Designing a minibinder against the UmuC domain of Streptococcus suis DNA polymerase IV

This site asks a binder to cover a hydrophobic patch while also accommodating clustered acids, nearby lysines and exposed backbone. Burying nonpolar surface pays, but polar groups that lose their water need new partners.

The target is the UmuC domain of DNA polymerase IV: IIHVDMDAFFAAIEVRDSPALKGKPVIIGADPRLSGGRGVVSTCNYEARAFGIHSAMSSKEAYERCPQAIFISGNYEKYQEVGRQVREIFHRYTDLVEPMSIDEAYLDVTENKLGISSAVKIAKLIQYDIWNELHLTASAGVSYNKFLAKIASDMEKPHGLTLILPEDAVGILASLPVEKFHGVG

The starting binder has two helices and 64 residues: GEEEKRRKIRELLRRFERAFEEAMEILERMRKRGVLAPRALDKLYKQVEKAIIREFLRRLKKIR

This is the structural model for those sequences.
């Protein structure tokens, strides 16, 4: 099982499409100066995360932490189209794609279209294709089930690739840096 | 000891692997059936995924 998770998906798309945003903290969400202090962060890029900003944080709080942040209201239709392009890349390797959300999927590559026996090799090819064709990055986790594949994909972000073998799983979990997991704790 | 901690982690892992698989199967069936709008289902998936992982890590921390 491969779990593929797009890195800061909405924000990454906006930065890709507007080079002037490169290197700047970008937040996808309503600008609290225009919304009367209302709204929440949908997602943000890694520059914004350095100020402690995260998804589901109020836009007002995000503004207080980083007044220089650029707020973009977002265009879900655009993000859906990019998600479709990403899933088309997945289908080059397997028909067994479970798109759990717009920016995440589980892939079963036990029997794949290219005869490649290594799930890690397939995950690398997918990451490369996404970067080369869409100019976006994704993090991937490879394991023997969906649960560990999801955990693995969260261990090295952004643009990471992690393998958890059955014999290594308990040892890896025993020392796992819990604080690094997005949306945990 | 260390053997007891590793045994407890292995047991916790097997329980959560099964629970996660069952949850993902339910969500996939909901997606195929069109039970919710796509954006609402995306939100539900992320909430379920986050909740299961958060609880797992909470229990894992207690063992270690």
């Amino acid at each position: 099982i491969i779990h593929v998770d797009m890195d800061a998906f909405f924000a990454a798309i906006e930065v890709r499409d507007s080079p002037a945003l490169k290197g700047k903290p970008v937040i996808i969400g309503a600008d609290p100066r225009l919304s009367g202090g209302r709204g929440v962060v949908s997602t943000c890029n890694y520059e914004a995360r350095a100020f402690g900003i995260h998804s589901a944080m109020s836009s007002k709080e995000a503004y207080e932490r980083c007044p220089q942040a650029i707020f973009i209201s977002g265009n879900y239709e655009k993000y859906q189209e990019v998600g479709r392009q990403v899933r088309e890349i997945f289908h080059r390797y397997t028909d067994l794609v479970e798109p759990m959300s717009i920016d995440e999927a589980y892939l079963d590559v036990t029997e794949n279209k290219l005869g490649i026996s290594s799930a890690v090799k397939i995950a690398k090819l997918i990451q490369y294709d996404i970067w080369n064709e869409l100019h976006l990055t994704a993090s991937a986790g490879v394991s023997y089930n969906k649960f560990l594949a999801k955990i693995a994909s969260d261990m090295e972000k952004p643009h990471g690739l992690t393998l958890i073998l059955p014999e290594d799983a308990v040892g890896i979990l025993a020392s796992l840096p819990v604080e690094k997991f997005h949306g945990v704790g | 000891g260390e053997e007891e901690k590793r045994r407890k982690i292995r047991e916790l892992l097997r329980r959560f692997e099964r629970a996660f698989e069952e949850a993902m199967e339910i969500l996939e069936r909901m997606r195929k059936r069109g039970v919710l709008a796509p954006r609402a289902l995306d939100k539900l998936y992320k909430q379920v995924e986050k909740a299961i992982i958060r609880e797992f890590l909470r229990r894992l921390k207690k063992i270690r």

All structures and binding effects here are computed estimates that only experiments could confirm. Each variant is built on, and compared with, the best design so far, called the incumbent. Replacements are always in the binder. Residues numbered above 64 belong to the target, and lower numbers belong to the binder unless stated otherwise.

1. Is L57M predicted to give a better, worse or equivalent binder? Result: Equivalent. Leu57, in the second helix, rests against Val178 and Phe181. Flexible methionine keeps these neighbors and also reaches Ile151, Leu176 and Val184. Either side chain seems to serve this hydrophobic patch, and the starting design remains the incumbent.

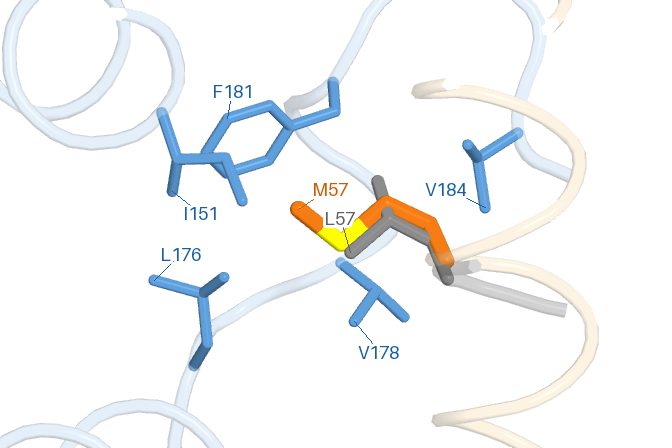
L57M beside Ile151, Leu176, Val178, Phe181 and Val184, with the old side chain gray, the new one orange and target residues blue. In every panel, a dashed line is a polar contact in that particular model; some don't hold up in repeat predictions, and the text doesn't count them.

2. Do D42Y, F56W and R64W together raise predicted binding? Result: They don't; they lower it sharply. Tyr42 reaches the target's Phe10 but forfeits Asp42's hydrogen bonds to Tyr76 and the Ile102 backbone. Trp56 loses Phe56's contact with Ile151. At the binder's end, Trp64 touches Ala174 without Arg64's bonds to the backbone of Leu173, Ala174 and Leu176. Aromatic bulk appears a poor substitute for these interactions, though no single replacement can be blamed.

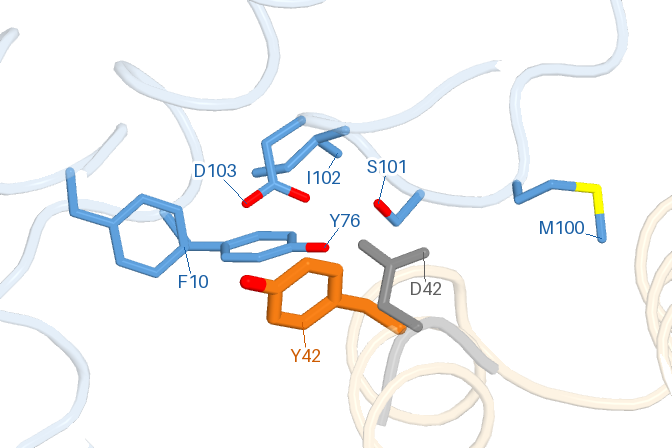
D42Y with the target's Phe10, Tyr76, Ser101 and Ile102.

3. Does E49S help, hurt or leave modelled binding alone? Result: It helps. Glu49, in the second helix, forms a hydrogen bond to Tyr106 and a salt bridge with Lys150, but lies close to negatively charged Glu104. Serine makes no lasting target contact. Relief from repulsion, or from stripping water off a carboxylate, plausibly outweighs the lost bonds. E49S is carried forward.

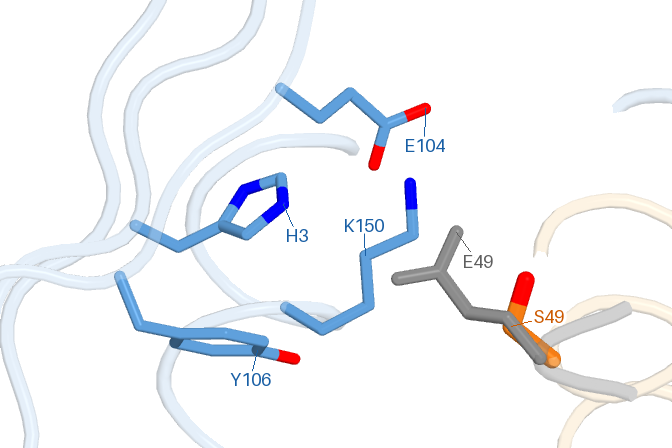
E49S with Glu104, Tyr106 and Lys150.

4. What is the predicted verdict on R31K? Result: Indifferent, with no real change. Arg31, in the first helix, donates hydrogen bonds to the backbone of Pro99 and Met100. Lysine retains the positive charge and the bond to Pro99, which apparently suffices. The incumbent keeps arginine.

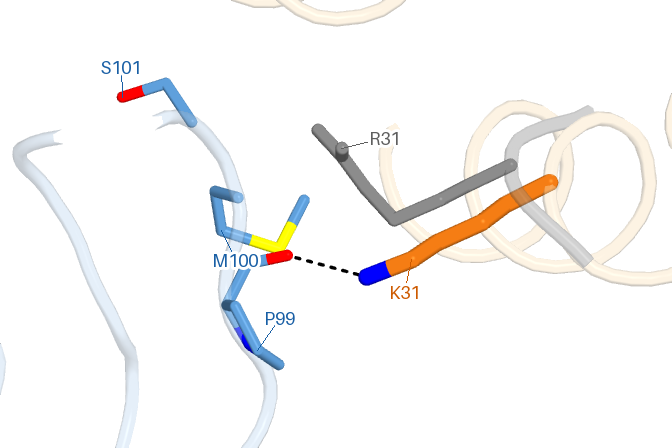
R31K with Pro99, Met100 and Ser101.

5. Is the variant with R39K and L60A a predicted downgrade? Result: Yes, a downgrade. Lys39 lies against Tyr76 as arginine does, but Ala60 is too short to keep Leu60's contact with Leu173. In the first helix, Ile9 also slips away from Leu173 and Ala174. Thinner hydrophobic packing is the likelier cause, although the replacements are not tested separately.

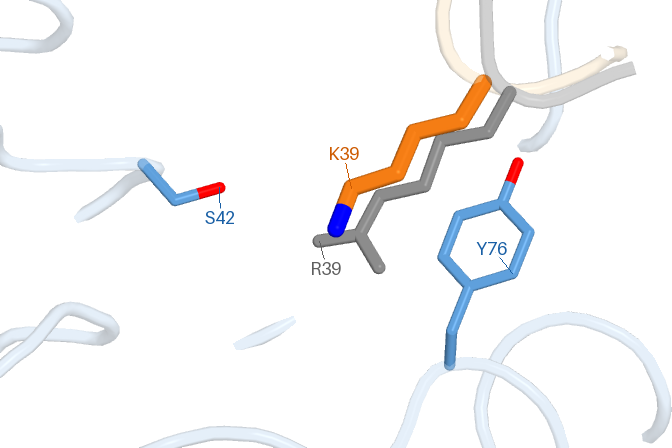
R39K with the target's Ser42 and Tyr76.

6. Do L57M and R64Q leave predicted binding intact? Result: Yes, and they improve it. Gln64 drops arginine's charge and its packing against Ser175 and Leu176, yet preserves the backbone hydrogen bonds. Met57 adds Ile151 and Leu176 to its neighbors while losing Val184, and Leu60 and Lys61 settle against Val178. Since L57M alone is neutral in the starting design, glutamine or the pairing probably supplies the gain. Both join the incumbent.

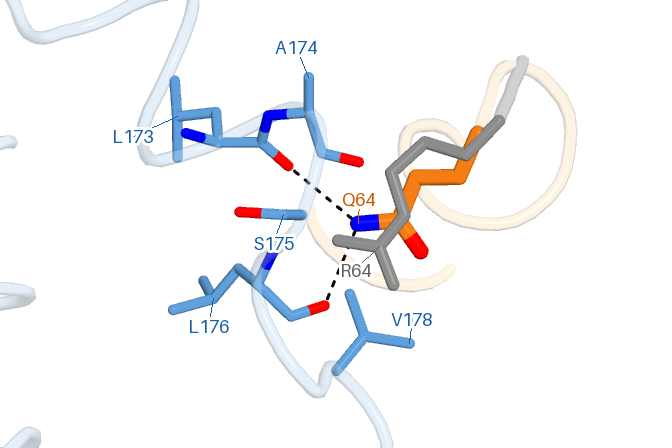
R64Q with Leu173, Ala174, Ser175, Leu176 and Val178.

7. Are R10Y, F20V and Q64L together predicted to be better, worse or equivalent? Result: Much worse. Tyr10 only grazes Val170, where Arg10 packs. Phe20, in the first helix, lies against Lys146, Phe147 and Lys150, while the smaller valine reaches only Phe147. Leucine's side chain cannot make Gln64's hydrogen bonds, and Leu60 and Lys61 leave Val178. Any of these losses could contribute.

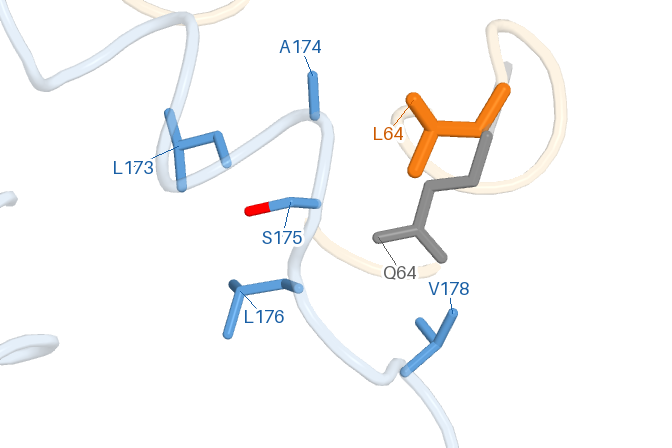
Q64L with Leu173, Ala174, Ser175, Leu176 and Val178.

8. Does E21Q raise modelled binding? Result: It doesn't; binding is flat. Glu21, in the first helix, forms a salt bridge with Lys146 in the starting design but only brushes it in the incumbent. Glutamine brushes it too, so the charge seems dispensable. The incumbent stands.

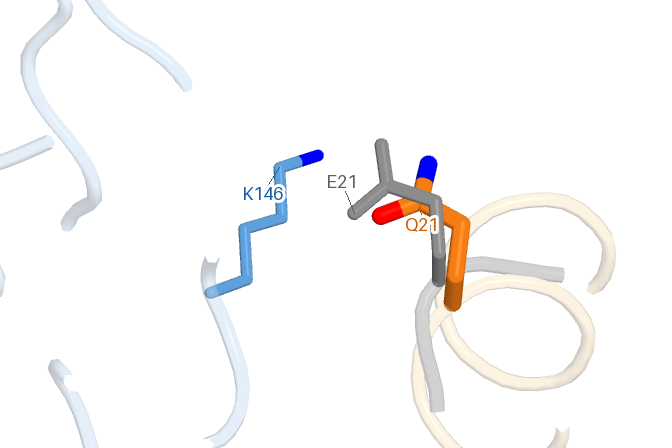
E21Q with Lys146.

9. Are I9W, Y45F and K61E together predicted to help, hurt or be neutral? Result: They hurt badly. Trp9 keeps Val170 and Ala174 but misses Ile9's contact with Leu173, and nearby Arg6 and Arg10 leave Val170, suggesting that the large ring disturbs the first helix. In the second helix, Phe45 lacks the hydroxyl that bonds Tyr45 to Glu104, and Glu61 largely loses Lys61's contact with Val178. Their shares of the loss are unresolved.

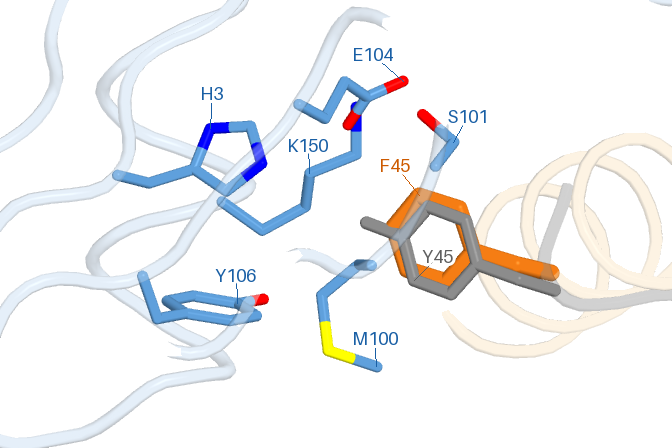
Y45F with Met100, Ser101, Glu104 and Tyr106.

10. What is the computed verdict on I9L with K61Y? Result: Unfavorable, with weaker binding. Tyr61 stays against Val178 and adds hydrogen bonds to the backbone of Leu176 and Val178. However, Leu9 keeps only Val170, giving up Leu173 and Ala174, while Phe56 and Met57 both lose Ile151. The new bonds apparently cannot repay the disturbed packing, whichever replacement causes it.

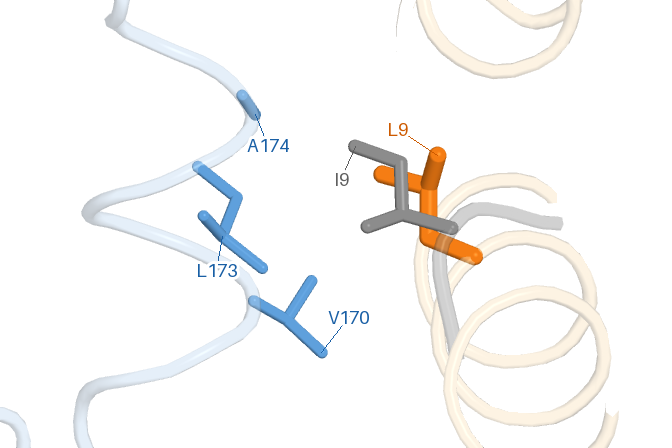
I9L with Val170, Leu173 and Ala174.

11. Should F20Y be considered a predicted downgrade? Result: No, essentially a lateral move. Tyrosine keeps a ring against Lys146 and Phe147, gains a hydrogen bond to Tyr106 and loses contact with Lys150. The exchange seems to balance, and the incumbent retains Phe20.

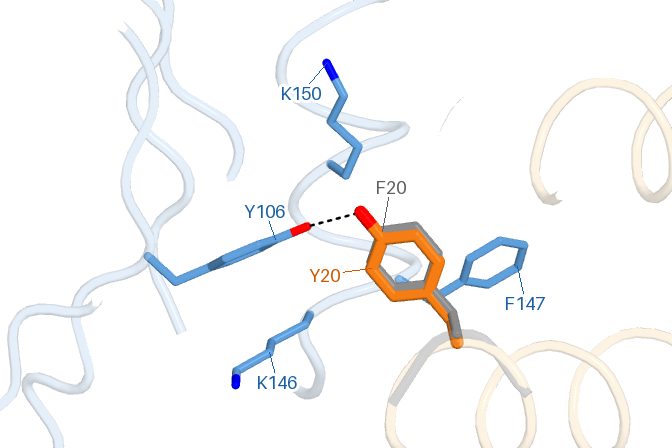
F20Y with Tyr106, Lys146, Phe147 and Lys150.

12. Do R10V and Y45H leave modelled binding intact? Result: No, they impair it. Val10 scarcely reaches Val170. His45 stays against Met100 and bonds to its backbone, but gives up tyrosine's packing on Ser101 and Glu104 and its hydrogen bond to Glu104. Both side chains are shorter than those they replace, and lost reach at either position could explain the decline.

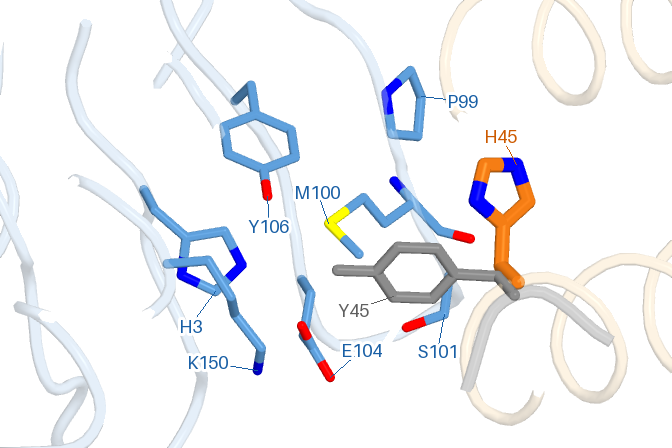
Y45H with Pro99, Met100, Ser101 and Glu104.

13. Is the combination of E21Q, E25D and E28S predicted to be better, worse or equivalent? Result: Better. All sit in the first helix. Glu28 holds a negative charge near Glu98, whereas neutral serine just skims Glu98 and Met100. Asp25 grazes Lys146, where Glu25 has no lasting contact, and Gln21 remains marginal. E21Q alone is neutral, and relief of repulsion at position 28 is the most plausible explanation, though it is not isolated. All three enter the incumbent.

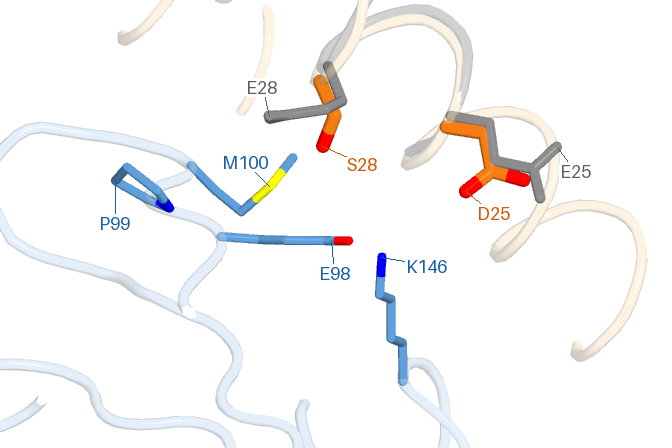
E28S and E25D with Glu98, Pro99, Met100 and Lys146.

14. Do F20N, R54F and L60M raise predicted binding? Result: They don't; they lower it. In the second helix, Phe54 packs against Val178 and His182, where Arg54 only brushes His182, and Met60 trades Val178 for Ala174. Asn20 keeps Phe147 but loses Lys146 and Lys150, as valine does, and Ile9 leaves Leu173 and Ala174. The missing ring and shifted packing may together outweigh the new contacts.

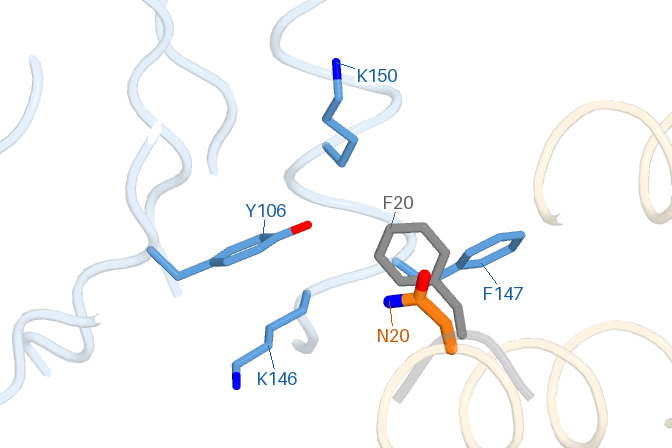
F20N with Tyr106, Lys146, Phe147 and Lys150.

15. Do F56T and L60W help, hurt or leave computed binding alone? Result: They hurt greatly. Phe56 spans Phe147, Ile151 and Leu173, but threonine reaches only Phe147. Trp60 keeps Leu173 and swaps Val178 for Val170 and Ala174, while Ile9 loses Leu173 and Ala174. The pair probably leaves a gap in one part of the hydrophobic patch and crowds another.

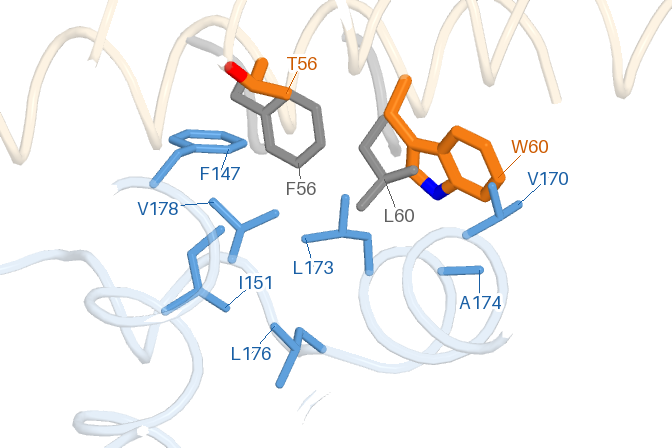
L60W and F56T with Phe147, Ile151, Val170, Leu173, Ala174 and Val178.

16. What is the predicted verdict on K8R? Result: Indifferent. Neither lysine nor arginine at this first-helix position stays in touch with the target, and the charge is the same, so little change is to be expected. The incumbent keeps Lys8.

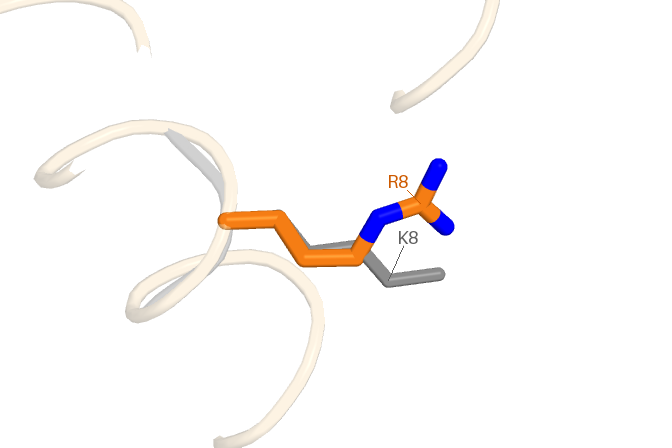
K8R, with no target residue near enough to be drawn.

17. Is the variant with R10A, F16L and Y45R a modelled downgrade? Result: Yes, a large one. Ala10 hardly meets Val170, while Leu16, also in the first helix, keeps Phe16's contact with Phe147. Arg45 might seem suited to Glu104, yet it bonds to the Pro99 backbone and abandons Glu104 and Ser101. Lys46 also loses its salt bridge with Glu104. Disruption around this acid is a plausible cause, though the other replacements may contribute.

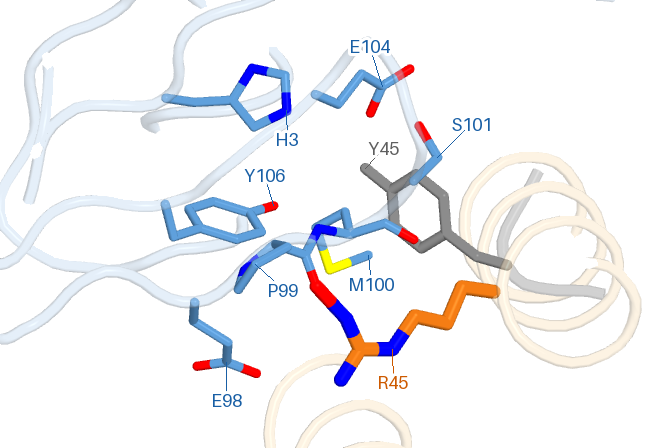
Y45R with Pro99, Met100, Ser101 and Glu104.

The best design overall is variant 13, which carries E21Q, E25D, E28S, E49S, L57M and R64Q. It is predicted to bind far better than the start, with a confidently modelled interface.

Its sequence is: GEEEKRRKIRELLRRFERAFQEAMDILSRMRKRGVLAPRALDKLYKQVSKAIIREFMRRLKKIQ

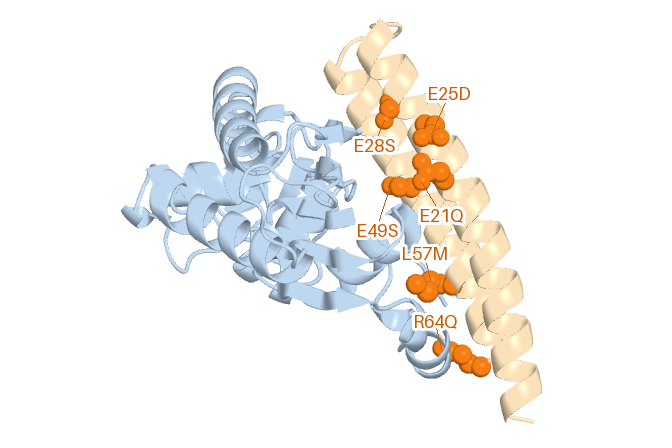
The final complex, with the target pale blue, the binder pale orange and the side chains that differ from the start as orange spheres.

The predictions favor closely fitted hydrophobic side chains over Phe147, Ile151, Val170, Leu173 and Val178. Binder Ile9, Leu13, Phe16, Phe56, Leu60 and methionine or leucine at 57 provide this cover, with Arg10 lying against Val170. Position 20 appears to need a ring, either phenylalanine or tyrosine.

Among polar contacts, the models favor Tyr45 bonded to Glu104, arginine or lysine at 31 for the Pro99 backbone, and glutamine at 64 for the backbone of Leu173, Ala174 and Leu176. Binder Glu17 bonds to Tyr144 and Asn145, Asp42 to the Ile102 backbone, and Lys46 to Asp103 and Glu104, although their individual worth is untested.

The predictions also favor small neutral residues facing the target's acids: serine at 49 near Glu104 and, less certainly, at 28 near Glu98. They argue against acids at those positions, against tryptophan or undersized residues in the hydrophobic patch, and against giving up the hydrogen bonds at 45 and 64. Those last two cautions rest on combined replacements, so they are less certain for any single position.